# Tuning a minibinder against a 2-oxoglutarate oxidoreductase delta subunit

Target sequence: MDPGVEARGRTTRWEVRIDPGRCKGCGICVAACPMGNLRLSDSVNGLGYHYVEWSYEGTVGPCTGCTACYWVCPEYSILEIVEAGREEGREV

Starting binder sequence: GEPEYFRFRHGGAVMFFTERMADRIVRIVRENPTDRYVLESIYRRHARRLRYLRESAAEVAGDPEARRYHAKRIEVLERFVARLAAALAQ

A model of the two together, with the target as the first chain:
């Protein structure tokens, strides 16, 4: 697995897109992320749950794009993983 | 050994699946005291998506590349759903 490196070569930077309104705060995706890129917010969503937040710089390291968080989410709150440094097709 | 995975893309989205990842997810869910409810919820959400994909094949009928992506998504989801069902049967 190639690590994301910001040196003078190319790097793949991943972004995890989340719909926080669907999240019920089960925390399983937090446990599933090997890099520590997910946490439950101090705030609540419209359902009253502490919803998941994502950051690129995790407690272990940058997101690797493994997609485990997508597969484990029972609510489809984690929608997709995209290549943030490659805005192919500029899909606004 | 060699990782068994496939990547598929629609627009900017990327999806990876490996058998090792599926096994790890099942273990993580089962370590939760309420893991059967959560595991059943994960199963139902993916099974619903699988049904949707199977029923929406006509939407991609006119685009060979889209058809290949659609078929791969179905294959991946079938394998994941099957592993979830096996875990629920234990």
């Amino acid at each position: 697995m190639d690590p994301g490196v910001e040196a003078r070569g190319r790097t793949t930077r991943w972004e995890v897109r989340i719909d926080p309104g669907r999240c019920k705060g089960c925390g399983i995706c937090v446990a599933a992320c090997p890099m520590g890129n997910l946490r439950l917010s101090d705030s609540v969503n419209g359902l009253g749950y502490h919803y998941v937040e994502w950051s690129y710089e995790g407690t272990v390291g940058p997101c690797t794009g493994c997609t485990a968080c997508y597969w484990v989410c029972p609510e489809y709150s984690i929608l997709e993983i995209v290549e943030a440094g490659r805005e192919e097709g500029r899909e606004v | 050994g060699e990782p068994e995975y496939f990547r598929f893309r629609h627009g900017g989205a990327v999806m990876f699946f490996t058998e090792r990842m599926a096994d790890r997810i099942v273990r993580i869910v089962r370590e939760n005291p309420t893991d059967r409810y959560v595991l059943e919820s994960i199963y139902r959400r993916h099974a619903r998506r699988l049904r949707y994909l199977r029923e929406s094949a006509a939407e991609v009928a006119g685009d060979p590349e889209a058809r290949r992506y659609h078929a791969k998504r179905i294959e991946v989801l079938e394998r994941f759903v099957a592993r979830l069902a096996a875990a629920l049967a234990q």

The target is the putative delta subunit of 2-oxoglutarate oxidoreductase from Conexivisphaera calida, and the binder is a 90-residue miniprotein. The site centers on target W71, which is surrounded by binder M15, F17, M21, I25, H46, V76 and F80. On one side, the binder's second strand makes backbone hydrogen bonds, from V14 to target I81 and from F16 to target T67 and W71. On the other, its first helix lies against target A31 and A32, while its second helix covers target V72, P74 and Y76.

All structures and binding outcomes here are computed rather than measured, and reflect a model's assessment of the interface. Each variant is made from the best design so far, called the template, and is compared with it.

## The rim of the second helix

S41R lengthens a residue in the binder's second helix, where serine only grazes target P74. The variant is predicted to bind much more tightly, and it becomes the template.

The arginine makes only light contact with target P74 and E75, while binder T34, in a nearby loop, now rests on target C26. A positive charge near the acidic E75 plausibly helps, since electrostatic attraction does not require close packing. Even so, these modest contacts do not fully explain so large a gain.

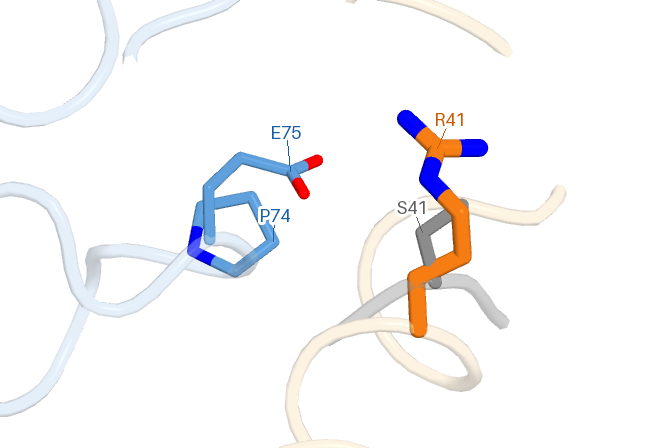
S41R is shown beside target P74 and E75, with the old side chain in gray, the new one in orange and target residues in blue. The close-ups each come from a single predicted structure, whose polar contacts are dashed; some don't hold up in repeat predictions, and the text doesn't count them.

## Around the central tryptophan

M15R puts a charge on the binder's second strand, where methionine lies against target Y70 and W71. The mutation is predicted to be neutral, so the template keeps M15.

The arginine gives up the aromatic packing and just brushes target T67 and E80, and the binder shifts on the target. The new placement may compensate for what is lost, although the contacts do not show how.

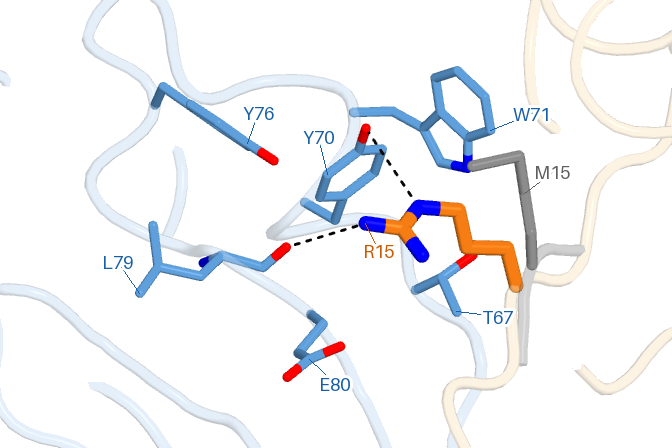
M15R is shown with target T67, Y70, W71 and E80.

M21Q/H46K changes two binder helices. In the template, M21 of the first helix touches target A68, and H46 of the second sits against target Y70 and W71, hydrogen bonding to the W71 backbone. Predicted affinity decreases, and the pair is discarded.

Binder Q21 now bonds to the backbone of target C66, and K46 bonds to that of target Y70 while still touching W71. These bonds may not repay the cost of taking an amide and a charge out of water near a hydrophobic patch. Either mutation, or both, could be responsible.

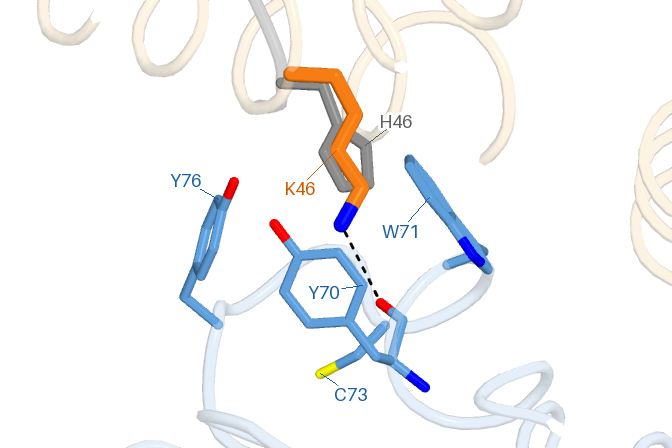
H46K is shown with target Y70, W71, C73 and Y76.

## Exposed edges and outlying positions

R24H replaces an arginine in the binder's first helix that hydrogen bonds to the backbone of target A32. Predicted affinity stays about the same, and the template is retained.

The shorter histidine has no lasting contact with the target. The original bond therefore seems to contribute little, perhaps because water can satisfy the same backbone group.

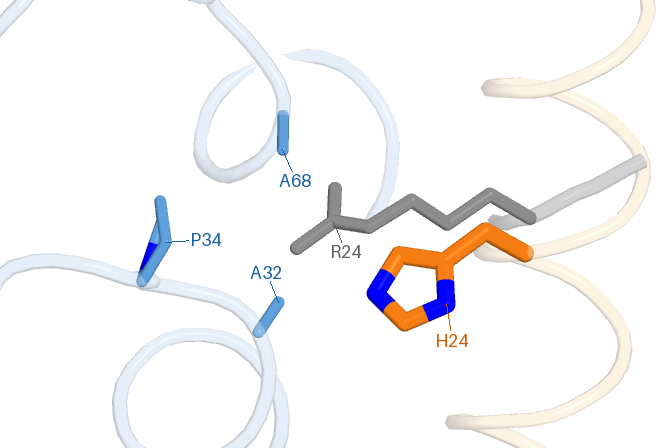
R24H is shown near target A32, P34 and A68.

R9K/A13K places a lysine on each of the binder's first two strands. R9 has no steady partner in this template, and A13 lightly touches target E80, I81 and V82. The modelled interface neither improves nor deteriorates, so neither lysine is kept.

Both form salt bridges, binder K9 with target E83 and binder K13 with target E80, against which it also packs. Surface salt bridges often yield little because they cost hydration and side-chain freedom, which may be the case here.

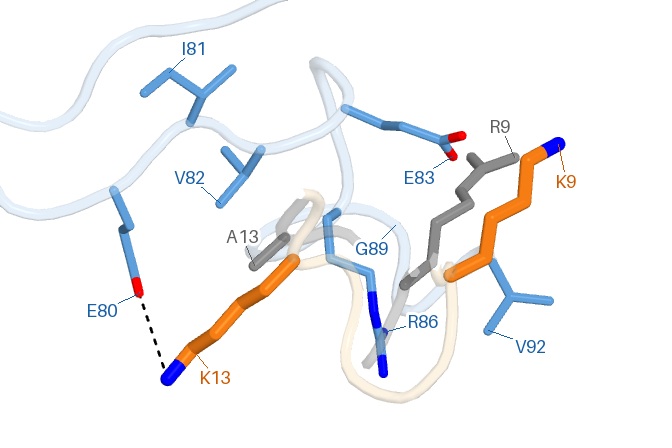
R9K and A13K are shown along target E80, I81, V82 and E83.

D63P alters a binder loop residue that has no regular contact with the target. It is predicted to be neutral and is not carried forward.

Proline makes no contact either. Any stiffening of this loop appears to matter little to the interface.

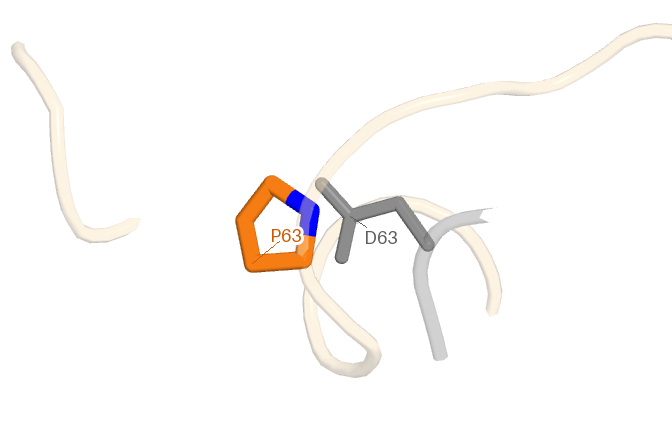
D63P is shown with the old binder overlaid on the new pose and no target residue close enough to draw.

E4F/R45F introduces two aromatic rings. Binder E4 lies in a loop without a stable target contact, whereas R45, in the second helix, leans on target Y76. The pair is computed to be unfavorable, and the template stands.

Binder F4 finds no partner, and F45 still meets target Y76. Elsewhere, binder R24 gains packing against target A32, but T34 loses its contact with target C26. Phenylalanine has neither the charge nor the hydrogen-bond donors of arginine, which could matter at position 45, though an effect of E4F cannot be excluded.

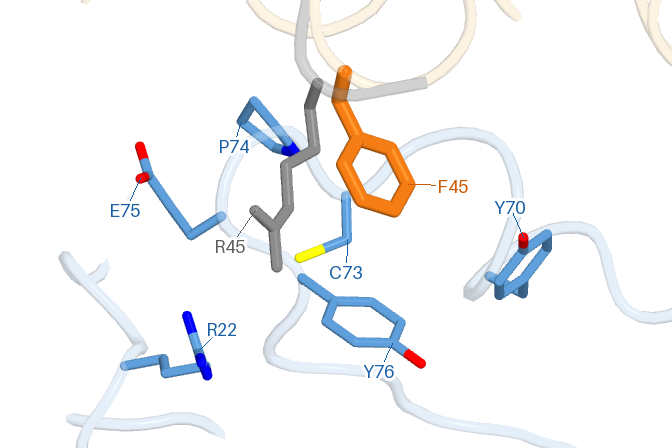
R45F is shown with target Y70, C73, P74, E75 and Y76.

H10Y/Y69L changes the binder's first strand and third helix, at positions that do not consistently touch the target. Predicted binding is essentially unchanged, and both mutations are left behind.

Neither new side chain engages the target. Binder I25 picks up a contact with target A68, apparently without net benefit.

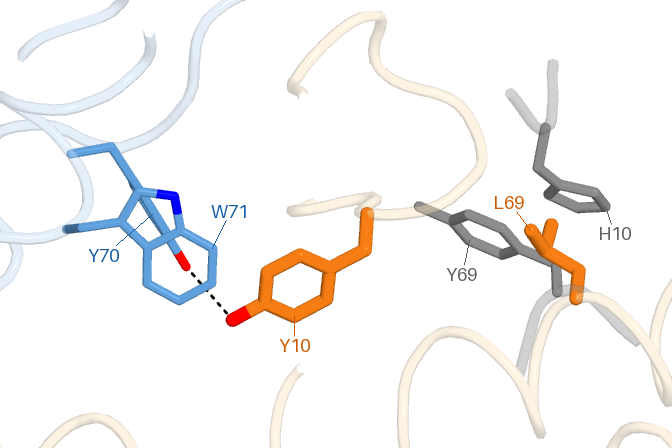
H10Y and Y69L are shown with target Y70 and W71, with the old binder overlaid on the new pose.

D63S removes the charge from the binder loop aspartate, which has no target partner. The modelled interface is about as good as before, so D63 stays.

Serine also remains unengaged. Since aspartate, proline and serine fare alike, this position probably has little role in recognition.

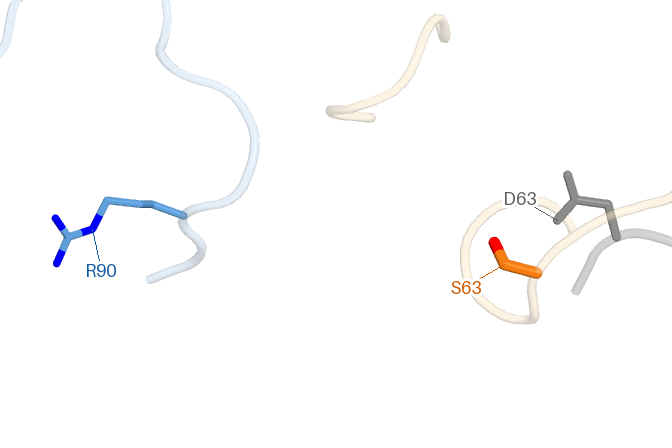
D63S is shown with target R90.

H10L makes a position on the binder's first strand hydrophobic, where histidine has no persistent target contact. The mutation is computed to be neutral and is not adopted.

Leucine only skims R90 near the target's C terminus, a contact that probably buries too little surface to matter.

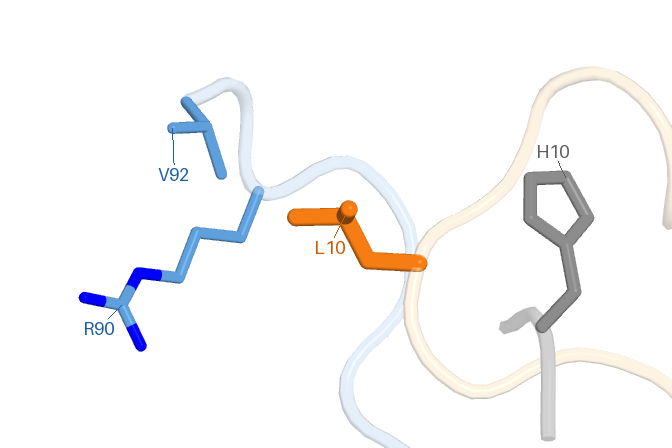
H10L is shown near target R90 and V92, with the old binder overlaid on the new pose.

## The helical face and the turn between the strands

T34A/R45K shortens two binder side chains. T34 rests on target C26 and I28, and R45 lies against target Y76. The variant is predicted to bind more weakly and is set aside.

Binder A34 no longer holds either contact. K45 keeps target Y76 and hydrogen bonds to the backbone of target C73. Binder R49 gains a hydrogen bond to target Y70, while R41 comes close to the like-charged target K24. Lost loop packing and charge repulsion are both plausible costs, but the two mutations cannot be judged separately.

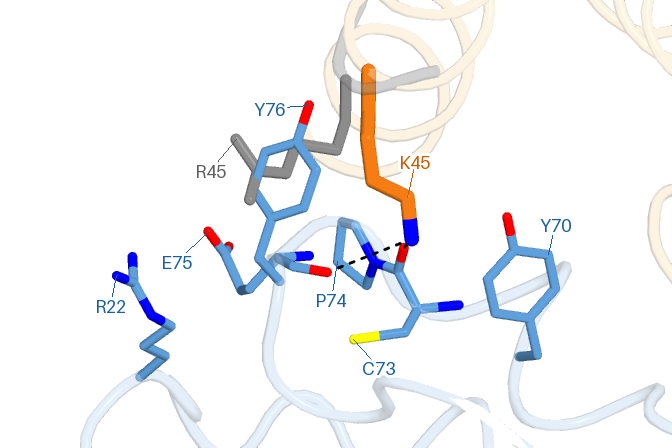
R45K is shown with target Y70, C73, P74 and Y76.

G12P/I25L alters the turn between the binder's strands along with its first helix. G12 makes a backbone-to-backbone hydrogen bond with target E83, and I25 touches target W71 and V72. The modelled interface improves, and this variant becomes the template.

Binder P12 preserves the backbone bond and adds packing against target V82. L25 keeps the contacts of isoleucine and also reaches target A68. Proline may steady the turn, and leucine, which branches farther from the backbone, may fit the hydrophobic patch better. Neither can be credited alone.

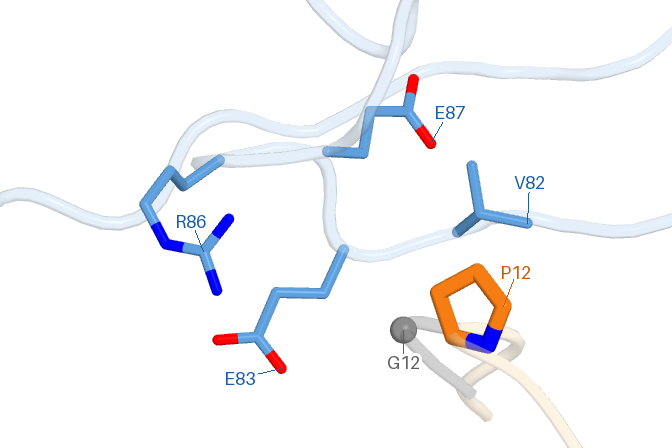
G12P is shown beside target V82, E83, R86 and E87.

P12L replaces that proline, which touches target V82 and bonds to the E83 backbone. The mutation is predicted to be deleterious, so the template keeps P12.

Leucine loses both interactions and lies against target W14 instead. The binder shifts, and its V14 loses both its packing with target W14 and I81 and its backbone bond to I81. A likely reading is that leucine suits the turn poorly or competes with binder V14 for the tryptophan, disrupting the strand pairing.

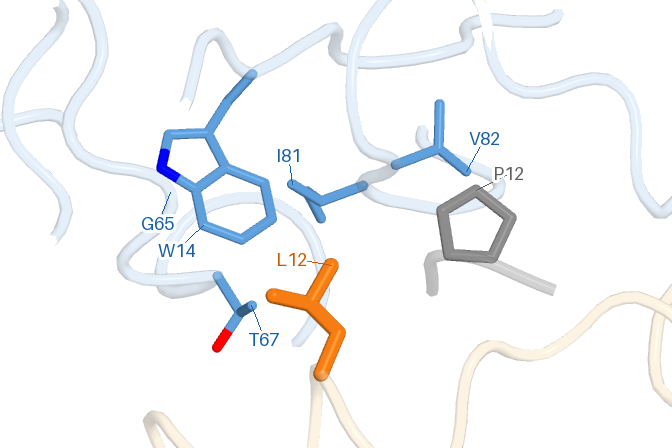
P12L is shown with target W14, I81 and V82, with the old binder overlaid on the new pose.

P12G/I28V restores glycine to the turn and trims a side chain in the first helix. Binder P12 contacts target V82 and E83, while binder I28 sits on target A31 and A32. Predicted affinity increases, and both mutations enter the template.

Binder G12 retains the backbone bond to target E83 without the V82 packing. V28 covers the same alanines, and binder M21 gains contact with target A68. The smaller valine may let the helix settle closer, although its effect is not isolated. Proline at position 12 is evidently dispensable in this setting.

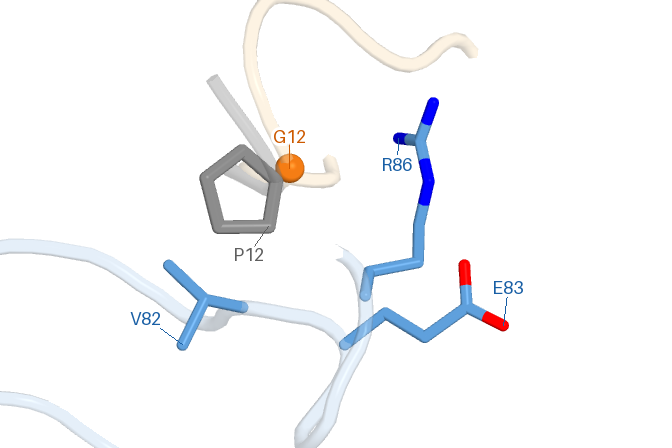
P12G is shown beside target V82, E83 and R86.

I42L/R45K makes two conservative changes in the binder's second helix. I42 rests on target V72 and P74. In this template, R45 hydrogen bonds to the backbones of target Y70 and C73 and lies against Y70 and Y76. The modelled interface deteriorates, and the pair is dropped.

Binder L42 keeps the same partners. K45 bonds to target C73 and touches P74 and Y76, but loses Y70. The binder shifts, bringing its Y5 and R49 onto target Y70 while breaking the backbone bonds to target E83 and I81 and separating its V14 from target W14. Lysine cannot bridge backbone groups as broadly as arginine, and leucine has a different shape from isoleucine, so either could move the binder enough to unpair the strand.

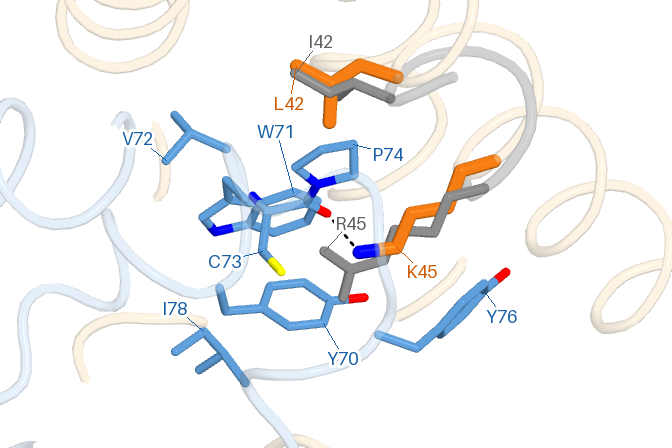
I42L and R45K are shown with target Y70, V72, C73, P74 and Y76.

G12P/I42L changes the binder glycine that bonds to the backbone of target E83 and the isoleucine that covers target V72 and P74. This combination is predicted to bind more weakly, leaving the template unchanged.

Binder P12 keeps the backbone bond and touches target V82 and E87. L42 adds target C73 to its contacts, but binder R45 loses its hydrogen bond to the C73 backbone. Both variants containing I42L fare worse, whereas G12P also appears in an improved one. That suggests leucine disturbs the neighboring arginine, though I42L is never tested alone.

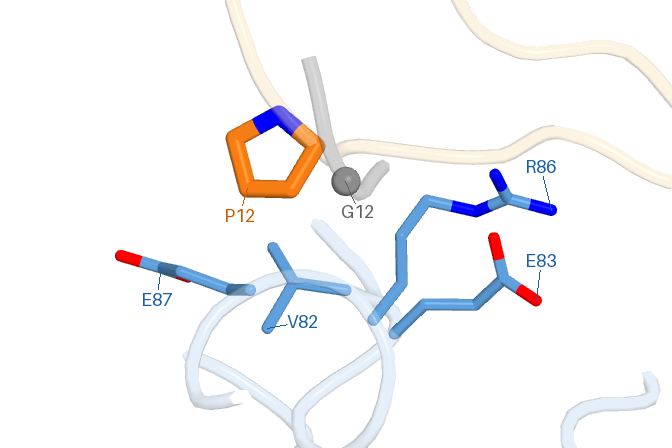
G12P is shown with target V82, E83, R86 and E87.

## The interface as a whole

The best design overall is the template produced by P12G/I28V. It differs from the start by I25L/I28V/S41R, since position 12 has returned to glycine. It is predicted to bind much more tightly than the starting binder, and its interface is modelled with confidence.

Final binder sequence: GEPEYFRFRHGGAVMFFTERMADRLVRVVRENPTDRYVLERIYRRHARRLRYLRESAAEVAGDPEARRYHAKRIEVLERFVARLAAALAQ

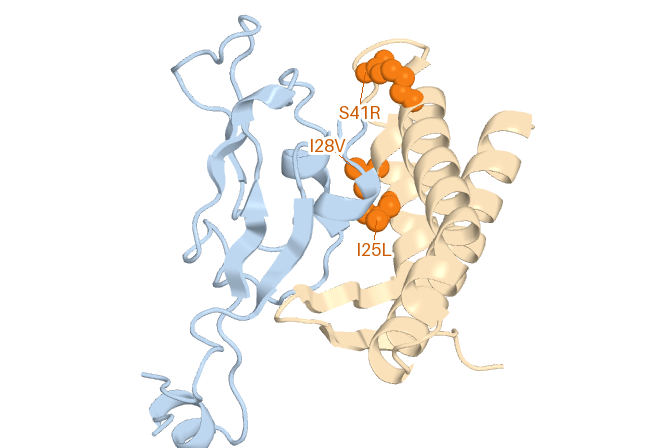
The final complex is shown with the target in pale blue, the binder in pale orange and the side chains that differ from the start as orange spheres.

The predictions favor a largely hydrophobic cradle for target W71, built from binder M15, F17, M21, L25, H46, V76, L77 and F80, although position 15 tolerates arginine. Beside it, the best design uses compact side chains: binder V28 on target A31 and A32, T34 on target C26 and I28, and I42 on target V72 and P74.

At the rim, the clearest preference is for arginine at binder position 41, which forms a salt bridge with target E75 in the final model. Arginine also appears preferred at position 45, where it combines packing with bonds to the target backbone, though that evidence comes only from paired mutations. Along the strand, the predictions favor keeping the backbone bonds of binder positions 12 and 14 to target E83 and I81, with glycine or, in some settings, proline in the turn.

They argue against leucine at binder position 12 and probably at 42, against the polar pair M21Q/H46K beside the tryptophan, and against trimming T34 together with R45. Extra lysine salt bridges on the strands and mutations at binder positions 10, 63 and 69 bring no predicted gain.